Target, a transglutaminase from Thalassospira: MPLELTRPLWGIIKDIHWQARTGFDYRADIDKYHKQEYWSIPTDKRPEGDCEDFALWCSQNLIKQGIAWQHQAVAYCQTETGGAHLVLMINTDRGVYVLDNRQDSVVGYADLASTYHFIAQSQWGKPMDQAWVRIEDKITPV

Starting design, a 63-residue minibinder: SPEEVFKALIEIFKERGILNRGNVERLKKIFLKILRFFADLSGYSPEDIPELEEEMIEYVERQ

The site had a hydrophobic middle, including target L56, W69, Y76, L86, M128 and W132, bordered by acidic E52 and D53 and by a loop running from P127 to I135. Binder helix 1 lay along that loop, while helix 2 stretched from the acidic patch across the hydrophobic surface. None of these binders was made or assayed, so all structures and effects on binding are predictions. Each trial modified the best design so far, called the incumbent.

## Trial 1: R16K

Binder R16, on helix 1, hydrogen-bonded to target H117 and the backbone of I135. Changing it to lysine was predicted to be neutral, and the starting design remained the incumbent. K16 traded those bonds for packing on target I119 and a salt bridge with D137, apparently an even exchange.

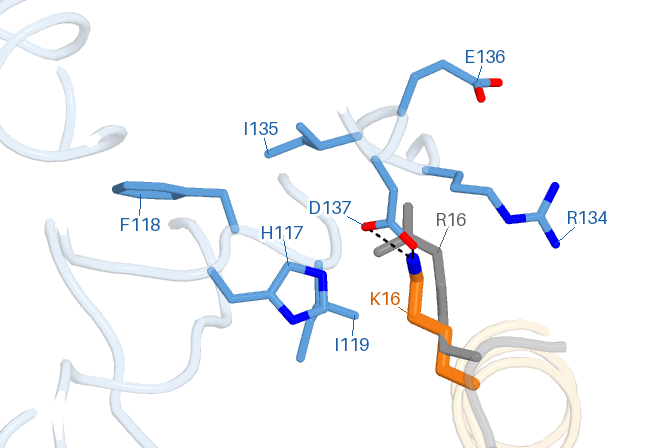
R16K near target H117, I119, I135 and D137, with the old side chain gray, the new one orange and target residues blue. These views use one predicted model apiece and draw its polar contacts as dashes; the text goes by what most predictions agree on, which may be fewer bonds.

## Trial 2: I34V

This mutation trimmed a carbon from binder I34, which sat on helix 2 against target L56, M128 and D129. Predicted affinity fell, so isoleucine stayed. Valine reached the same residues but probably filled the space between them less snugly.

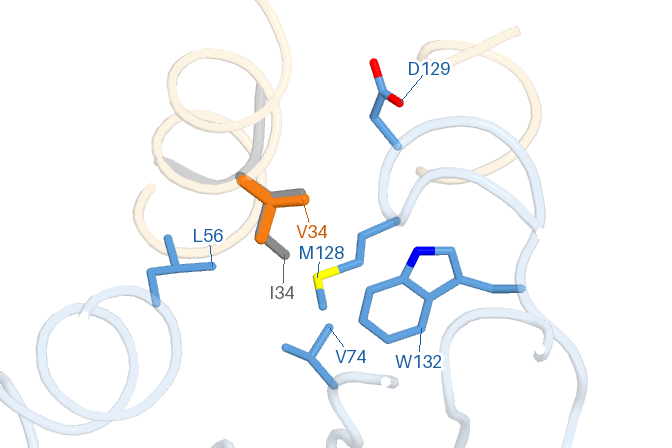
I34V among target L56, V74, M128, D129 and W132.

## Trial 3: L35V

Binder L35, which rested on target D129, was shortened to valine. This was predicted to strengthen binding, and L35V was carried forward. V35 only grazed D129, while binder P2 gained contact with that aspartate and binder L41 lost target P127. Less hydrophobic bulk beside a carboxylate may have helped, though the contacts gave no clear explanation.

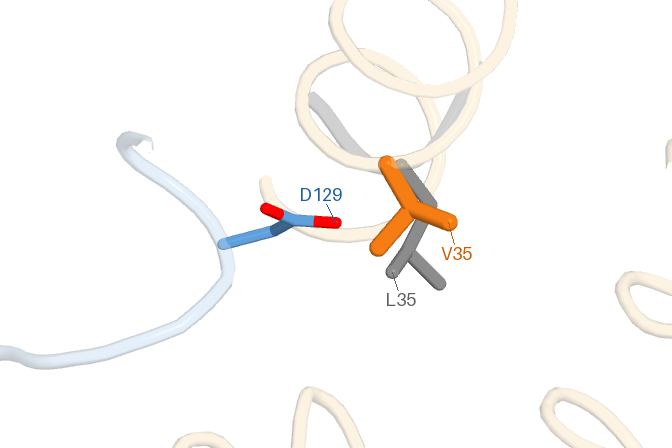
L35V beside target D129.

## Trial 4: S1G+I34F

Binder S1, which brushed target D129 and Q130, became glycine, and I34, against L56, M128 and D129, became phenylalanine. Predicted affinity fell sharply, and both were discarded. G1 remained peripheral. F34 left D129 and reached target V74, L86 and W132, while binder F37 lost target S59. The ring may have been too bulky for helix 2 to seat properly, although its effect was not isolated.

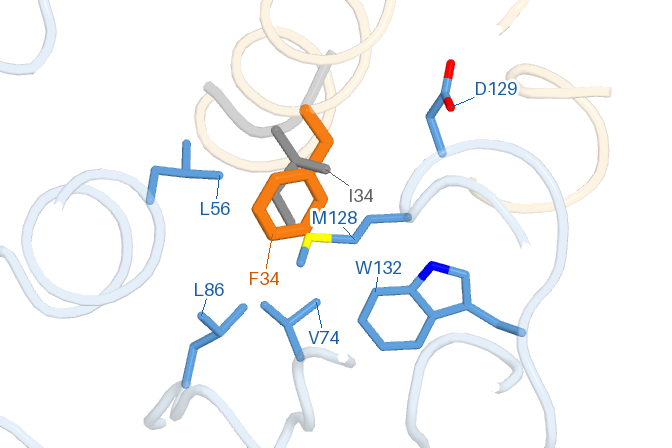
I34F among target L56, V74, L86, M128 and W132.

## Trial 5: F31A+F38L

Two aromatic rings came off helix 2: binder F31 had leaned on target D129, and F38 on W69, P127 and M128. The pair was predicted to be strongly deleterious and was dropped. The variant could not be placed reliably on the target, leaving no new contacts to interpret. Lost aromatic packing was a plausible cause, but neither mutation could be singled out.

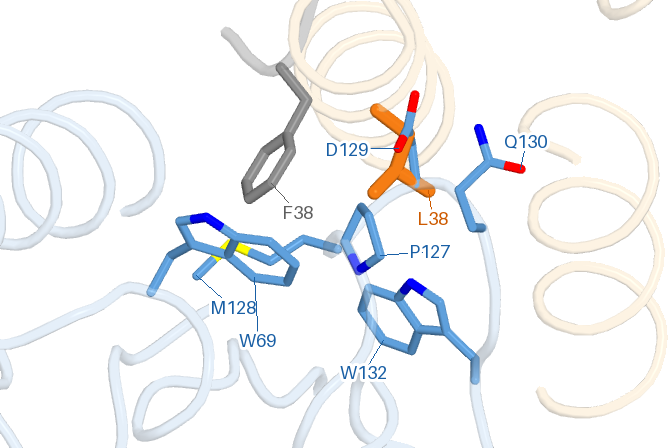
F38L overlaid on the earlier design's pose, near target W69, P127 and M128.

## Trial 6: K33R

Arginine replaced binder K33, which formed salt bridges with target E52 and D53. Predicted affinity held about level, and the incumbent stood. R33 kept the D53 bridge and packed against E52 and L56, while binder I34 lost its L56 contact. Either cation seemed to suit the acidic patch.

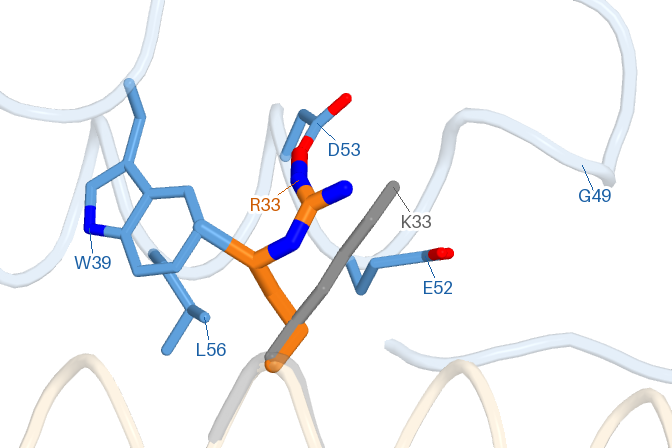
K33R facing target E52, D53 and L56.

## Trial 7: S1Y+V5Y

Tyrosines went in at binder S1, lightly touching target D129 and Q130, and V5, tucked against Q130, A131 and W132. Together they were predicted to weaken binding greatly, and neither was kept. No dependable bound arrangement emerged. A large ring at position 5 might have crowded the target loop, but that remained a guess.

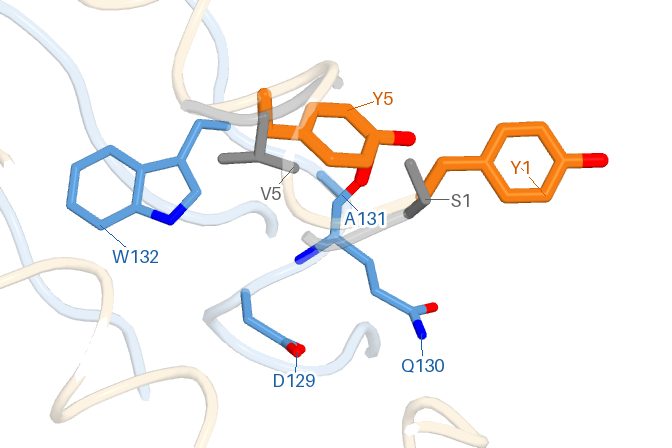
S1Y+V5Y by target D129, Q130, A131 and W132.

## Trial 8: R16K+F38D

Binder R16, now contacting target I119, I135 and D137, became lysine, and F38, on W69, P127 and M128, became aspartate. The combination was predicted to be neutral and was not adopted. K16 merely skimmed target H117. D38 lost W69 and sat near the like-charged D129, but hydrogen-bonded to the backbone of M128 and D129. Those bonds, and new packing of binder F37 on M128, may have compensated for the missing ring.

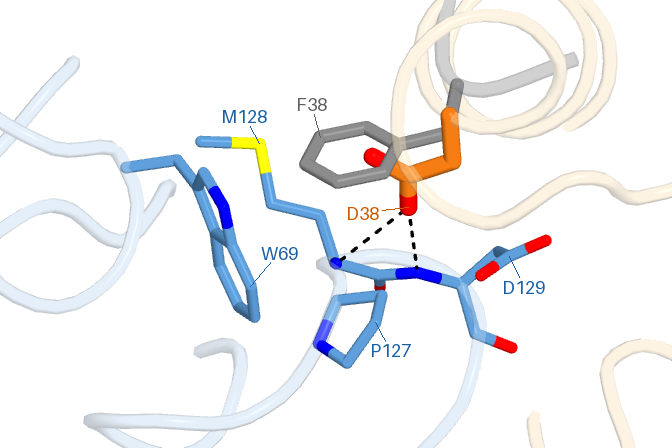
F38D beside target W69, P127, M128 and D129.

## Trial 9: E15R+F38W

This trial reversed the charge of binder E15, the salt-bridge partner of target R134, and enlarged binder F38 against W69, P127 and M128. Predicted affinity hardly moved, leaving the incumbent in place. R15 put a positive charge near R134, while W38 lay on target W69, P127 and D129. Either the bridge mattered little or the altered packing offset its loss.

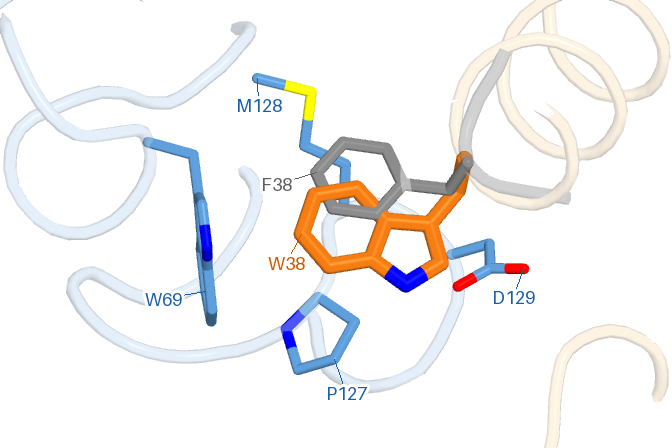
F38W against target W69, P127, M128 and D129.

## Trial 10: K33M+I34V

Binder K33, paired with target E52 and D53, became methionine, and I34, on L56, M128 and D129, became valine. Binding was predicted to weaken, and the pair was set aside. M33 packed on target E52, D53 and L56 without salt bridges, though binder K29 formed one with E52. V34 kept the same neighbors. Since I34V had been unfavorable alone, the loss could not be pinned on the missing charge.

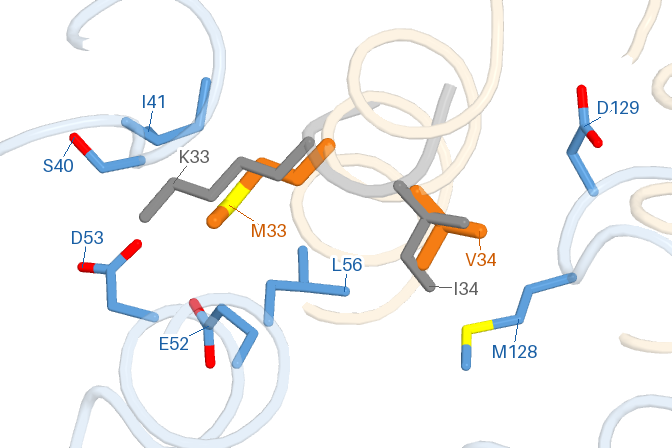
K33M+I34V near target E52, D53, L56, M128 and D129.

## Trial 11: R16H+I18P

Histidine replaced binder R16, which engaged target I119, I135 and D137, and proline replaced I18, a binder loop residue grazing Q78 and I119. Predicted affinity fell, so the incumbent stayed. H16 packed on target H117 and I119 without arginine's polar bonds, and P18 made no lasting contact. The shorter reach of histidine or a stiffened loop could have been responsible.

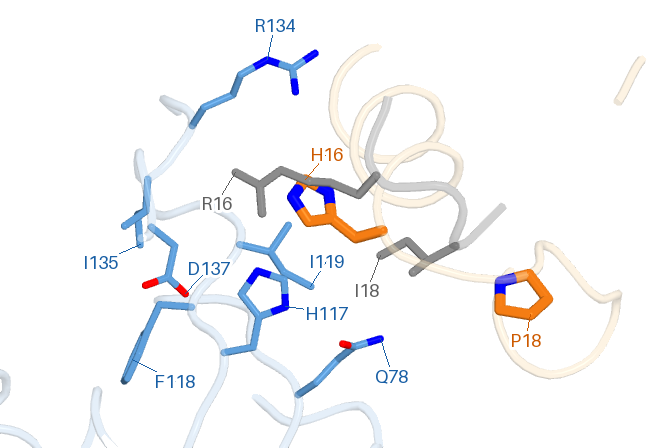
R16H+I18P near target Q78, H117, I119 and D137.

## Trial 12: I12Y+K33Y

Binder I12, lying on target R134, and K33, bridging to E52 and D53, both became tyrosine. The result was a steep fall in predicted affinity, and both were rejected. Y12 hydrogen-bonded to the target I119 backbone, and Y33 bonded to D53 while packing on W39 and L56. However, the lysine's salt bridges vanished and binder F37 lost L56, suggesting that the rings displaced better interactions than they supplied.

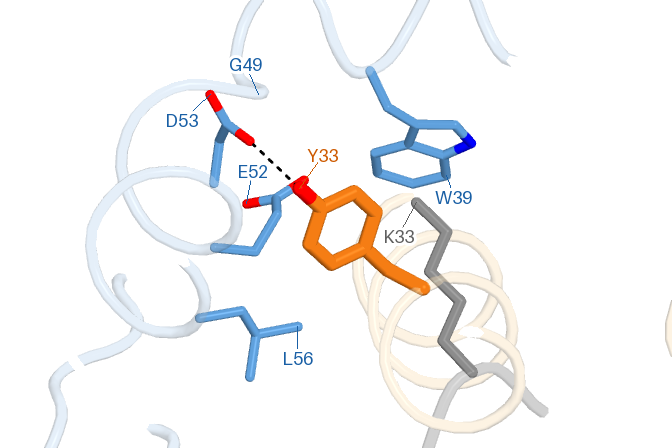
K33Y among target W39, E52, D53 and L56.

## Trial 13: L9P

Binder L9, within helix 1 and against target W132, was changed to proline. This was predicted to be highly deleterious, and leucine was retained. P9 still touched W132 and added A120, but binder R16 lost its bonds to target I135 and D137. Proline lacks the backbone NH that a helix uses for hydrogen bonding, so distortion of helix 1 was the likely cause.

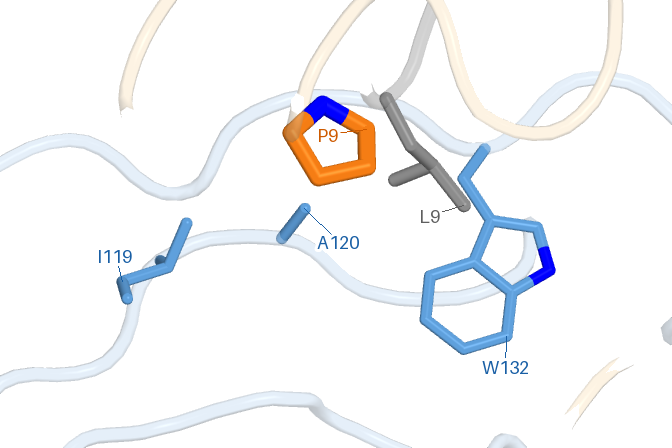
L9P beside target I119, A120 and W132.

## Trial 14: V5T+A8F

Binder V5, against target Q130, A131 and W132, became threonine, and A8, which had no consistent target contact, became phenylalanine. Predicted affinity rose, and both joined L35V in the incumbent. T5 hydrogen-bonded to the backbone of target D129 and A131, while F8 spread over W132, V133 and R134. A hydroxyl on a valine-sized side chain and a ring covering unused surface could each have helped, but they were not tried separately.

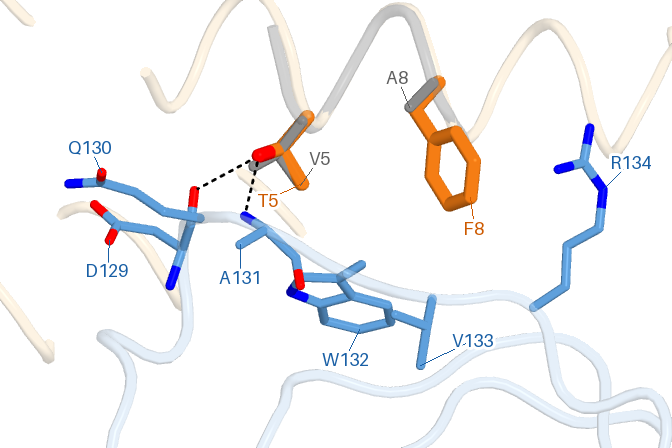
V5T+A8F along target D129 through R134.

## Trial 15: E15L+F37E

Leucine replaced binder E15, which paired with target R134, and glutamate replaced F37, which covered L56, S59, Q60 and M128. The mutations were predicted to weaken binding severely and were not kept. L15 scarcely reached R134. E37 retained L56 and hydrogen-bonded to Q60 but lost S59 and M128. A charge on this partly hydrophobic surface was probably costly, and the lost salt bridge may have contributed.

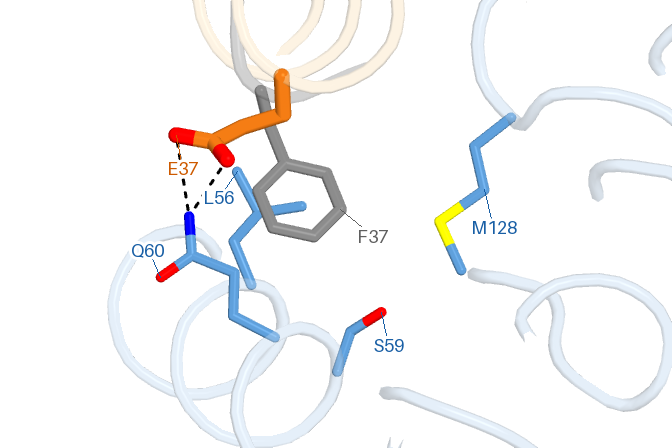
F37E over target L56, S59, Q60 and M128.

## Trial 16: A39P

Proline took the place of binder A39, a helix 2 residue with no regular target partner. Predicted affinity declined, and alanine stayed. P39 did not engage the target either, yet contacts shifted as far away as binder F8, which lost target R134. That suggested an indirect effect through a disturbed helix.

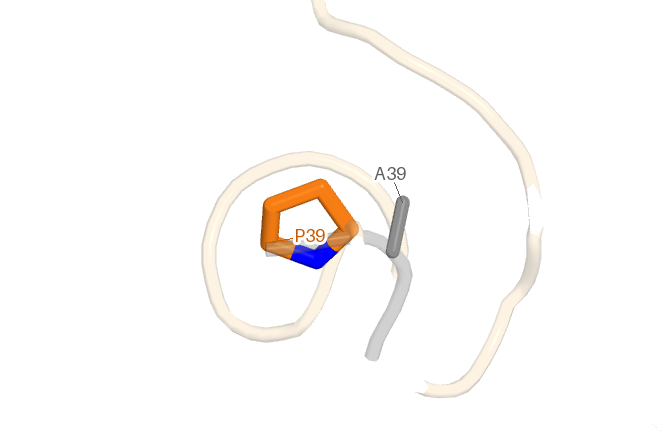
A39P, with no target residue near enough to draw.

## Trial 17: N23R

Binder N23, on helix 2 and without a stable target contact, became arginine. The mutation was predicted to be neutral, so the incumbent continued. R23 just brushed target Q78 and G82, presumably too lightly to matter.

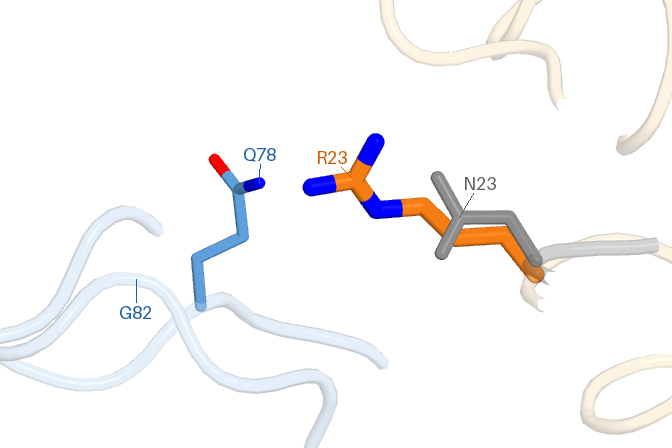
N23R near target Q78 and G82.

## Trial 18: R16K+N23R

Binder R16, now hydrogen-bonded to target H117 and packed on I119, became lysine, while the unengaged N23 became arginine. Predicted binding was essentially unchanged, and neither was adopted. K16 kept I119 but lost the hydrogen bond, and R23 found no steady partner, consistent with each mutation's neutral result alone.

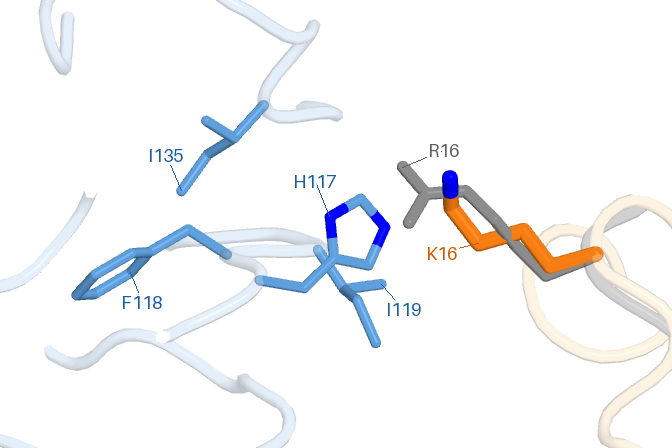
R16K beside target H117, F118, I119 and I135.

## Trial 19: L9V+F37E

Binder L9, on target W132, became valine, and F37, across L56, S59, Q60 and M128, became glutamate. This pair was predicted to be deleterious and was discarded. V9 kept W132, whereas E37 held only L56. Both variants containing F37E fared poorly, pointing to the lost ring, although each carried another mutation.

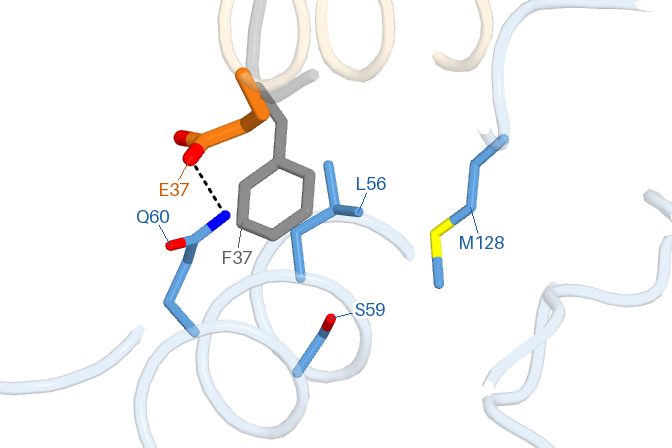
F37E next to target L56, S59, Q60 and M128.

## The resulting design

The best design was V5T+A8F+L35V, with a confidently modelled interface and much stronger predicted binding than the start.

Its sequence: SPEETFKFLIEIFKERGILNRGNVERLKKIFLKIVRFFADLSGYSPEDIPELEEEMIEYVERQ

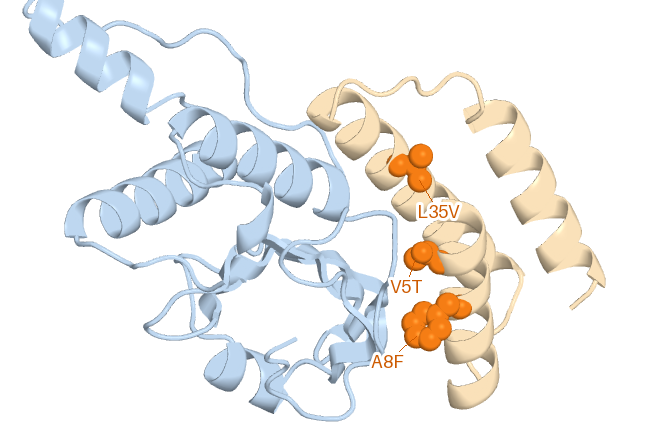
The whole final complex, with the target pale blue, the binder pale orange and the V5T, A8F and L35V side chains as orange spheres.

On binder helix 1, the predictions favored a small hydrogen-bonding residue at position 5 together with an aromatic at 8, matching the exposed backbone and W132 of the target loop. Binder L9 and I12 continued that packing. On helix 2, they favored isoleucine at 34 for the hydrophobic middle and valine over leucine at 35, beside target D129. Paired mutations gave less direct support for keeping phenylalanine at 31 and 37. Either lysine or arginine at 33 suited target E52 and D53.

Binder positions 15, 16, 23 and 38 tolerated some substitutions without a predicted gain. The predictions argued against proline in either helix and, less certainly, against large rings at 5, 33 or 34 and an acid at 37. Extra bulk appeared to fit best where it covered unused target surface without crowding existing contacts.